Side-chain edits in a minibinder against an MmcQ/YjbR family DNA-binding protein

The target, an MmcQ/YjbR family DNA-binding protein from Actinomycetes: MRSPGGADEKRGDESGDEVIMTKRKRKARASDVDEIAGALPETELGHSWGDRPTWKVRGKGFLLYRMPHKTAIDPETGEMWDDLLVVITPDMGVKQSLVEADNPFFTIDHFRNHPGVLVRLSRLGEIDRDELEEIITEAWAAKAPKKLAREFFGE

The starting design, a 70-residue minibinder with three helices: MSEEEIRELTYRFARLRGKSPSKAERVADALIAELRKNGQLEREVDSEDEASVVKDIRDDTDMAIYYLEQ

Predicted structure:
């Protein structure tokens, strides 16, 4: 129950902004991953490194669904995570920003030299769908031909 | 970039990660197999951006190492 409210804040933009922000702040969910990736230009779902489903742009993978592995064990349950997504970020700087921020993205020792970050699909509700879309789109852009990425962003 | 050039570069990156000669050969074999399966050996040639191709191969080498060490 929200009270709009102080006199200093009664500009009409505040009410409009609140409604717009509410509509745009839906939390992400696991089904958004394929929806976002499939809507980007020239993407296709294939496989890599065995049977791992992988979203690719012009043959280059930017999202990888990971199989359970002993290097990724839930510290609370002792079970290997079976719902991991790997996002191939553009570089180690973007990866560091994601891992250090207050969000569910993390890394493992095997990835210390690789710009991939991991997130559990079951934890995606901790970020907004818009945030997930930005992260996935940036991963796509890093693997897409530069002309294609420029055209997508309106350059 | 030819298959042999990709194999050599992959071998070098694996060695820089501290992998033995035999492990680096297995890593290179695994990456080449992956690229062939996905039709990427021929499509990597469209890049006039050599640095981008080298970065992709370096990143793919680390994925191949990860895959083989499971």

The site combined aromatic loop residues, notably target W49, F111 and H114, with basic ones such as K56, K60 and K143. Binder L31 and E34 from helix 2 and M63, A64 and Y67 from helix 3 gathered around target W49, while binder D56 formed salt bridges with target K60 and K143.

All structures and outcomes here were computed, not measured, with each effect inferred by comparing predicted interfaces. Each variant was made from the best design so far, the incumbent, and judged against it.

The first variant combined D59S, Y67V and Q70Y. Binder D59 had rested on target H114 and P115, and Y67 on target W49 and R52, while Q70 hydrogen-bonded to target R52 and touched H69. Computed binding fell sharply. The serine hydrogen-bonded to target H114, the valine kept only W49, and the new tyrosine lay against target H69, T71 and H110. Binder M63 also lost target H114. Removing a charge or an aromatic ring may have hurt, but the edits were not separated.

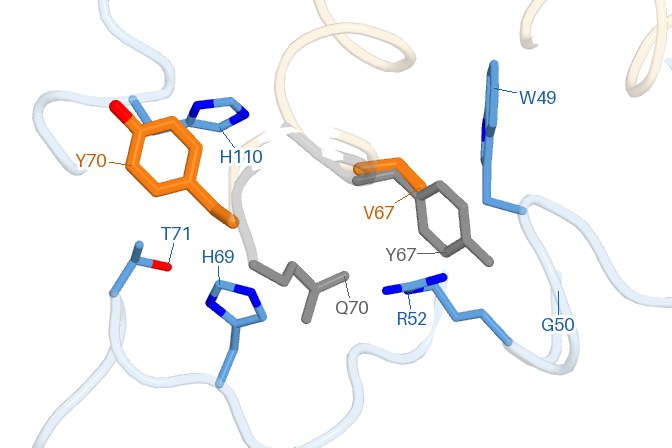
Q70Y and Y67V near target W49, G50, R52, H69, T71 and H110, with old side chains gray, new ones orange and target residues blue. Only one of the repeated predictions is pictured each time, with dashes for its possible hydrogen bonds; the text follows the consensus of the predictions, so the two can differ.

R17I replaced a helix 1 arginine that lay against target N113. Computed binding went up, and this variant became the incumbent. The isoleucine made no steady target contact, binder Q40 lost a hydrogen bond to the backbone of target G59, and binder Y67 left target R52. These losses did not explain the gain.

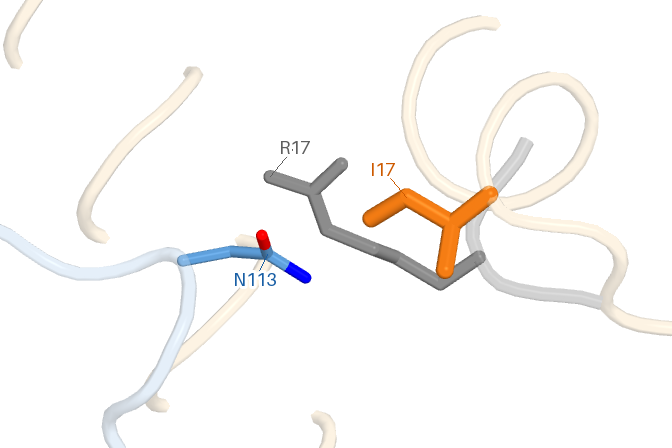
R17I beside target N113.

R43Y changed a binder loop arginine that sat near the like charge of target K60. Computed binding held about level, so the edit was not kept. The tyrosine hydrogen-bonded to that lysine, but binder D62, M63 and Y66 each lost some packing. Relief of repulsion may have been offset along helix 3.

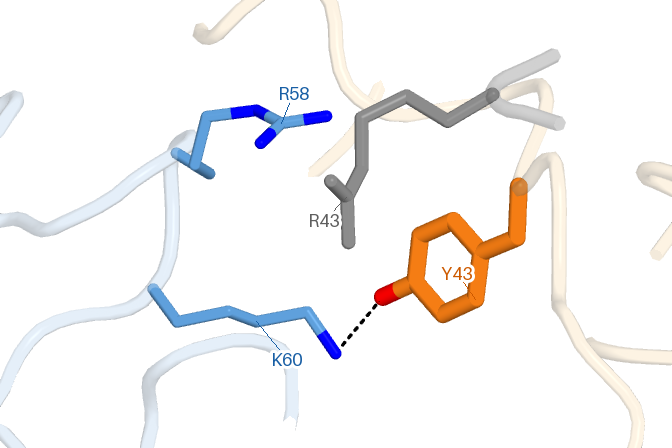
R43Y with target R58 and K60.

D59N put an amide in place of the helix 3 acid resting on target H114 and P115. The result was a large drop in computed binding. The asparagine kept both contacts, yet binder E48 lost a salt bridge to target R150, and binder D49 a hydrogen bond to the backbone of target K146. Since asparagine is close to aspartate in shape, the negative charge probably mattered on this basic surface, which would also fit the variant containing D59S.

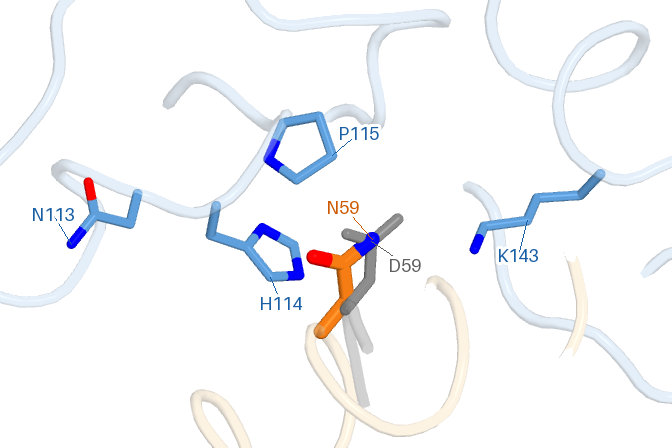
D59N among target N113, H114, P115 and K143.

K37H and Q70H came together. Binder K37 had hydrogen-bonded to the backbone of target G50, and Q70 had bonded to target R52 and touched H69. Computed binding went far down. Binder H37 only grazed target H47 and K56, while H70 met target H69 and T71 without the R52 bond. Binder E34 and N38 gained hydrogen bonds, but L31 came off target W49, and E48 and D49 lost their links to target R150 and K146. Neither edit could be blamed alone for so broad a shift.

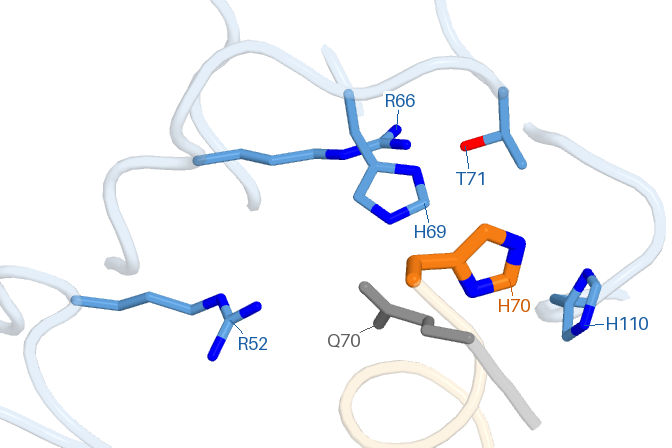
Q70H with target R52, R66, H69, T71 and H110.

D49H, K55G and A64V all fell in helix 3. Binder D49 had bonded to the backbone of target K146, K55 had brushed target P90 and P115, and A64 had sat against target W49. Computed binding dropped steeply, and the binder could not be placed reliably. A lost acid, a helix-loosening glycine and crowding of the tryptophan were all plausible causes.

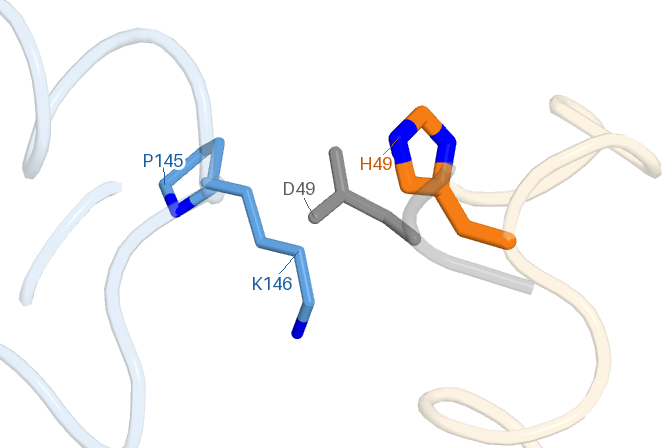
D49H, overlaid on the incumbent's pose, near target P145 and K146.

R58S shortened the binder's own R58, a helix 3 residue in marginal contact with target N113. There was little change in computed binding, and the incumbent stayed. The serine had no stable partner on the target, suggesting that the arginine's glancing contact had added little.

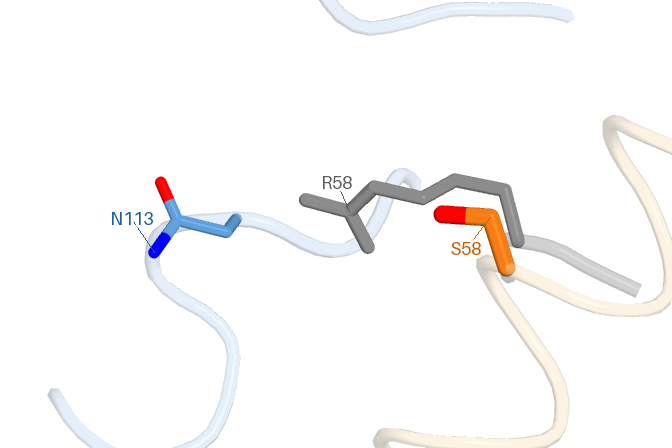
Binder R58S near target N113.

S52E replaced a helix 3 serine that hydrogen-bonded to target K146. Computed binding went down by a wide margin. The glutamate hardly met that lysine, and binder D49 lost its bond to the lysine's backbone. Although an acid beside a lysine looks attractive, this position probably needed a short side chain to preserve the local geometry.

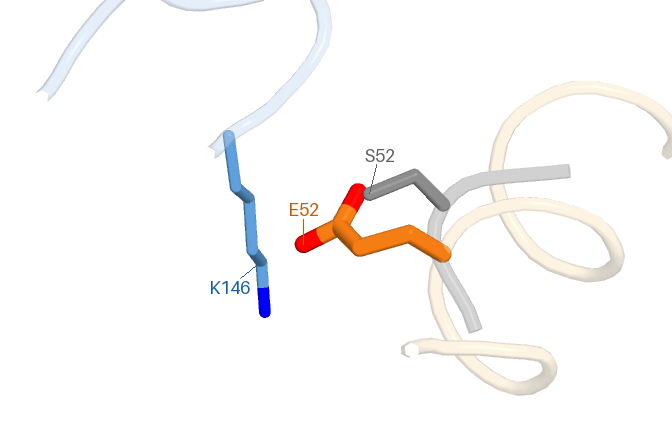
S52E beside target K146.

A30L enlarged a helix 2 alanine at the fringe of target W49. Computed binding was essentially unchanged, and the edit was set aside. The leucine packed against the tryptophan and binder Q40 and Y67 gained contacts, but binder L31 lost its own packing on that ring. One hydrophobic contact may simply have replaced another.

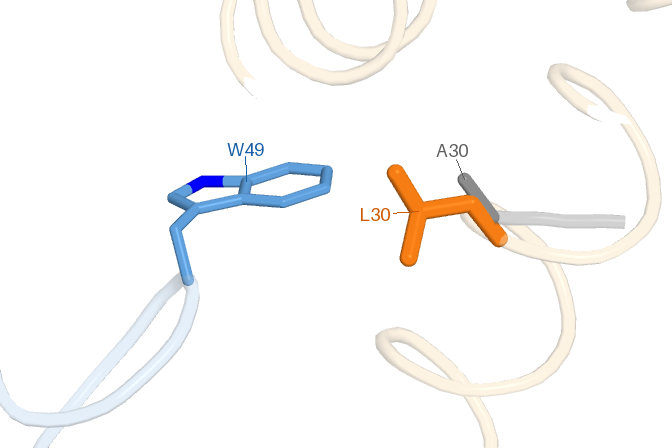
A30L beside target W49.

A30V changed the same alanine and came with S47P, at a helix 3 serine with no steady target contact. Computed binding rose, and both edits entered the incumbent. The valine only skimmed target W49 and the proline had no lasting partner, while binder D60 gained packing on the tryptophan and L31 lost it. Proline can suit the beginning of a helix and may have steadied this one, but neither edit was tested alone.

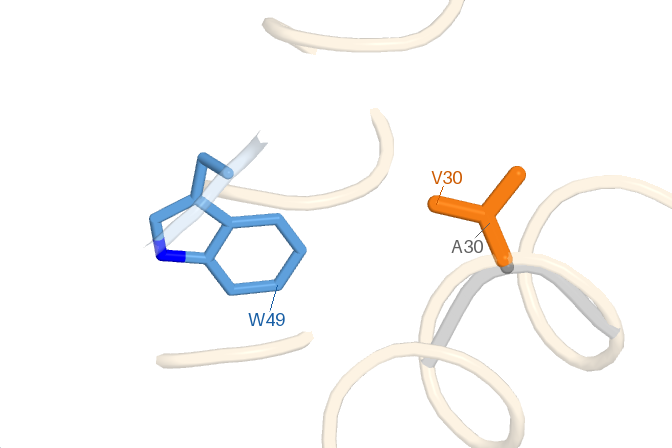
A30V beside target W49.

E48N was paired with K55L. Binder E48 had formed a salt bridge with target R150 and held target K146 through packing and a backbone hydrogen bond, whereas K55 had only brushed target P90 and P115. A steep fall in computed binding followed, with no dependable model of the complex. Losing the salt bridge was a likely cause, though the leucine may have contributed.

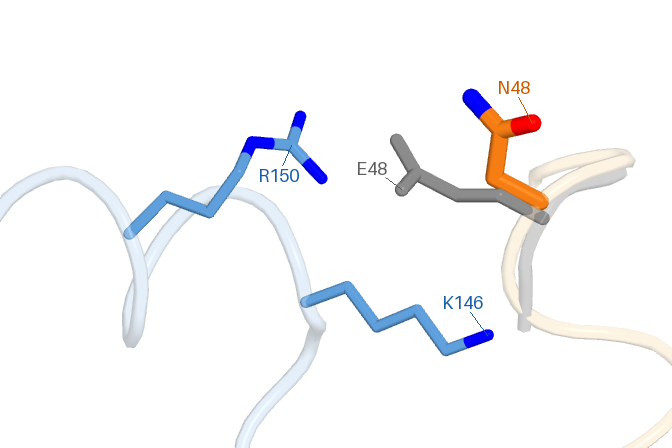
E48N with target K146 and R150.

L31D and K37Y altered helix 2, where L31 now lightly touched target W49 and K37 bonded to the backbone of target G50. Computed binding went down. The aspartate stayed at the tryptophan's fringe, and the tyrosine grazed target H47 and K56 without the backbone bond. Binder K55 came near the like charge of target K143, and binder Y66 gained target H69. Putting a charge in place of leucine may have disturbed the binder's own packing, though the tyrosine's share was unknown.

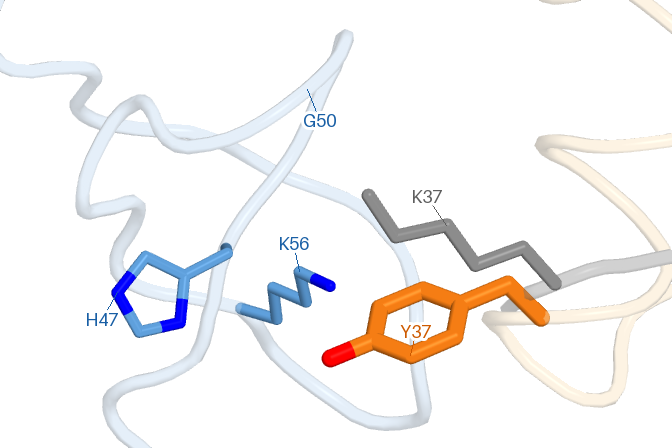
K37Y with target H47, G50 and K56.

E34W and K55Y introduced two aromatic rings. Binder E34 had lain against target S48 and W49 and bonded to the W49 backbone, while K55 had been marginal to target P90 and P115. Computed binding fell a long way, and no trustworthy placement emerged. Tryptophan cannot accept a hydrogen bond as glutamate does, which offered one explanation, and added bulk at either position offered another.

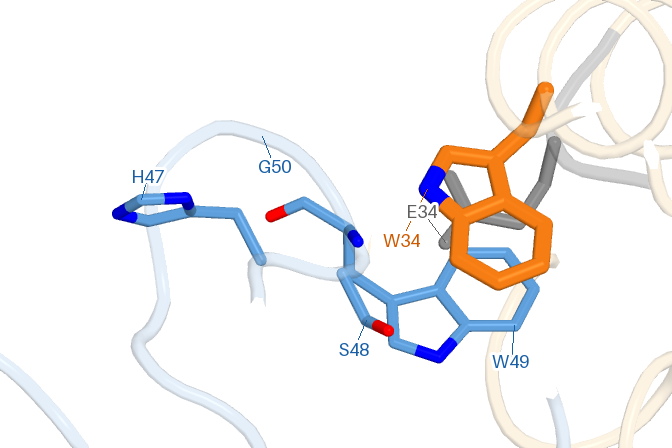
E34W, overlaid on the incumbent's pose, with target H47, S48, W49 and G50.

V27A trimmed a helix 2 valine that had no steady contact with the target. Computed binding hardly moved, and the valine was retained. The alanine likewise found no partner, and a new hydrogen bond from binder K55 to the backbone of target P90 brought no evident benefit.

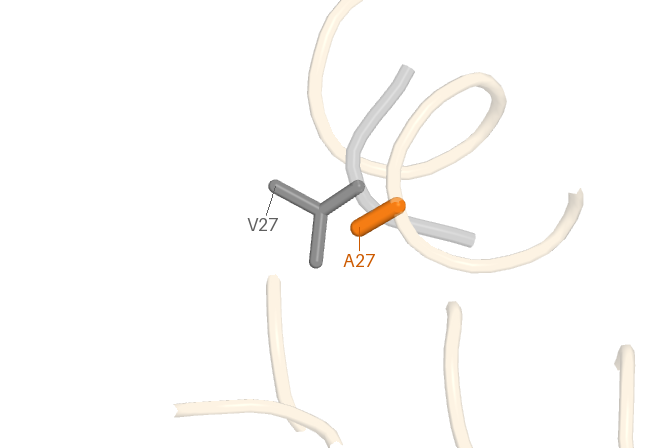
V27A, with no target residue close enough to draw.

T10G, I17R and Q40L were made together, with I17R restoring the starting arginine. Binder T10 and I17 had lacked steady target contacts, and Q40, in a loop, had rested on target G59 and K60. Computed binding went up, and all three edits were carried forward. The glycine made no stable contact, the arginine regained target N113, and the leucine kept the glutamine's partners. Binder N38 gained packing on target K56 and G59, although K37 lost its bond to target G50 and K55 approached target K143. Leucine may have suited the aliphatic stem of target K60, but the gain could not be assigned to one edit.

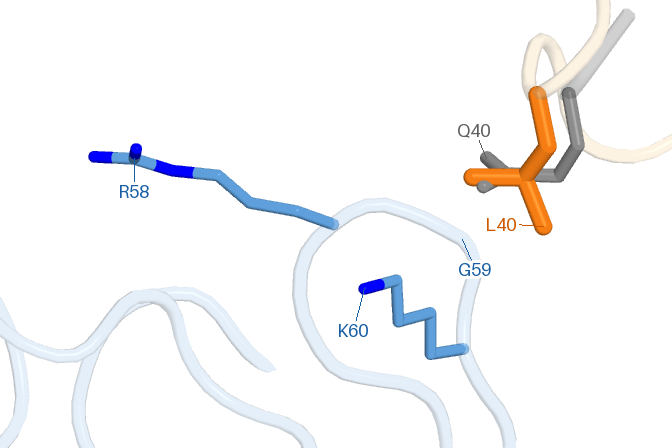
Q40L with target R58, G59 and K60.

E34Q, D56L and D62A each removed an acid. Binder E34 had packed and hydrogen-bonded at target S48 and W49, D56 had bridged target K60 and K143, and D62 had skimmed target N113 and H114. Computed binding dropped heavily, leaving the binder's position uncertain. Weaker charge pairing with the basic site was the likely reason, though each acid's part was unresolved.

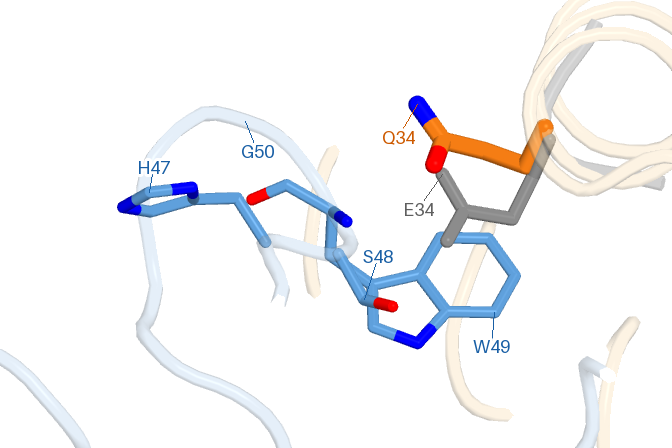
E34Q, overlaid on the incumbent's pose, with target H47, S48, W49 and G50.

Another variant combined R17L, M63L and A64Y. Binder R17 had touched target N113, M63 had spanned target W49 and H114, and A64 had adjoined the same tryptophan. Computed binding went down greatly, and no convincing complex was predicted. A tyrosine may not have fitted in the alanine's space, consistent with the variant containing A64V, but both enlargements came with other edits.

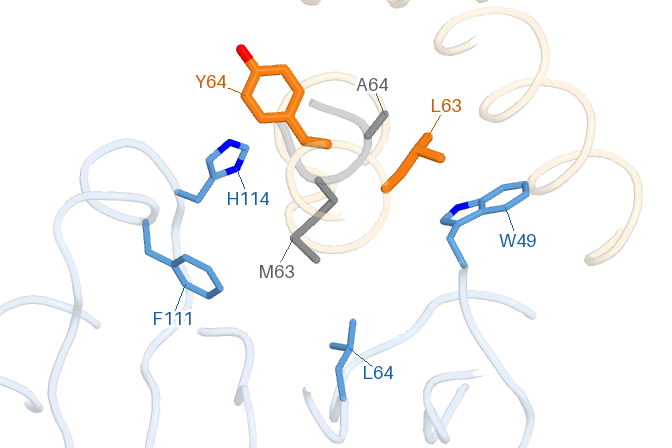
M63L and A64Y with target W49, L64, F111 and H114.

K55T removed the helix 3 charge lying near target K143. Computed binding stayed about the same, and the incumbent stood. The threonine had no steady target contact, and binder E48 lost its backbone hydrogen bond to target K146. The lysine thus seemed dispensable, although this did not show that glycine, leucine or tyrosine had been harmless there.

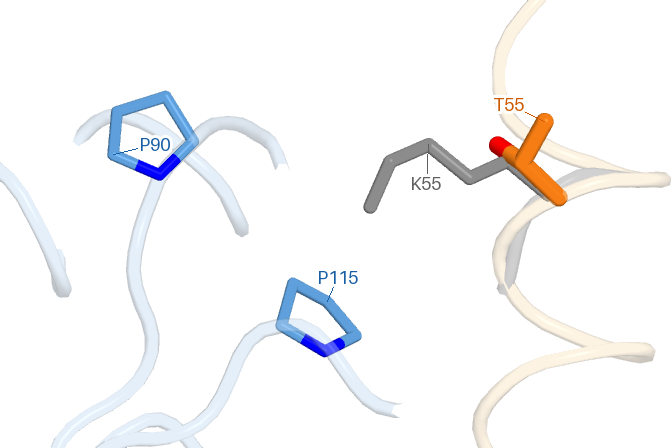
K55T near target P90 and P115.

K23M replaced a helix 2 lysine with no stable target contact. The edit left computed binding much as it was and was not adopted. The methionine made no steady contact either, as expected for a position away from the interface.

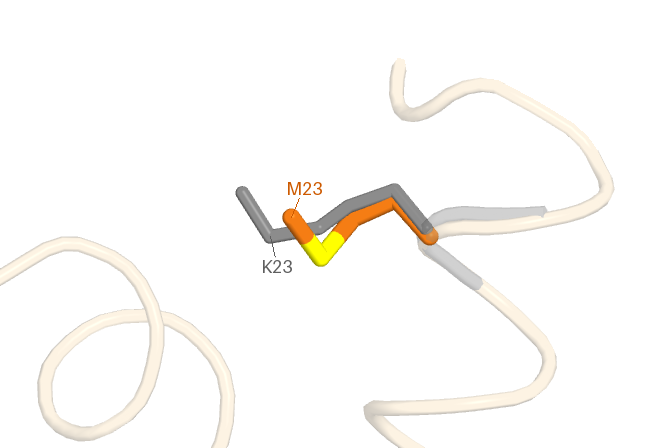
K23M, with no target residue near enough to show.

The best design overall was the variant made by T10G, I17R and Q40L: MSEEEIRELGYRFARLRGKSPSKAERVADVLIAELRKNGLLEREVDPEDEASVVKDIRDDTDMAIYYLEQ

It differed from the start by T10G, A30V, Q40L and S47P. Its computed binding was far higher than the start's, and its interface was predicted with confidence.

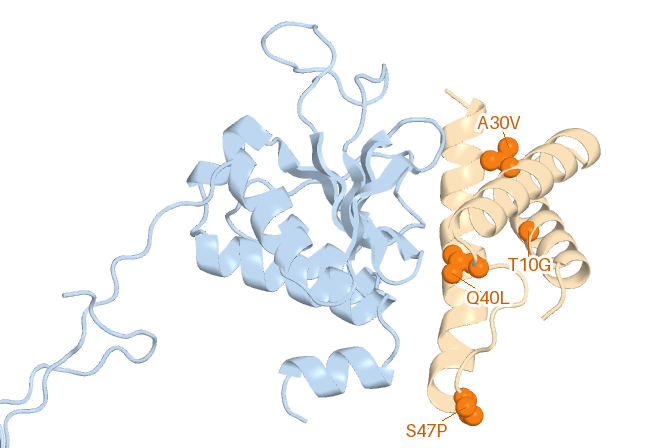
The whole final complex, with the target pale blue, the binder pale orange and side chains that differ from the start as orange spheres.

The predictions favored an acidic helix 3 facing the target's basic residues: binder E48 at target R150, D49 at target K146, and D56 at target K60 and K143. Single edits gave the clearest evidence, supporting aspartate over asparagine at binder position 59, against target H114 and P115, and a small hydrogen-bonding serine over glutamate at position 52. Around target W49, the favored design placed hydrophobic binder V30, M63 and Y67, a small A64, and E34 bonding to the tryptophan's backbone. Binder Y66 covered target H110, F111 and H114, L40 lay on target G59 and K60, and the amides of N38 and Q70 bonded to target K56 and R52, respectively.

The predictions argued against neutralizing binder D59 or putting a long acid at 52. With less certainty, because the edits came in groups, they also disfavored removing the other interface acids, adding bulk at binder positions 34 and 64, or placing rings at 37 and 70. Single edits at binder positions 23, 27, 30, 43, 55 and 58 were tolerated but did not raise computed binding, even when they added a contact.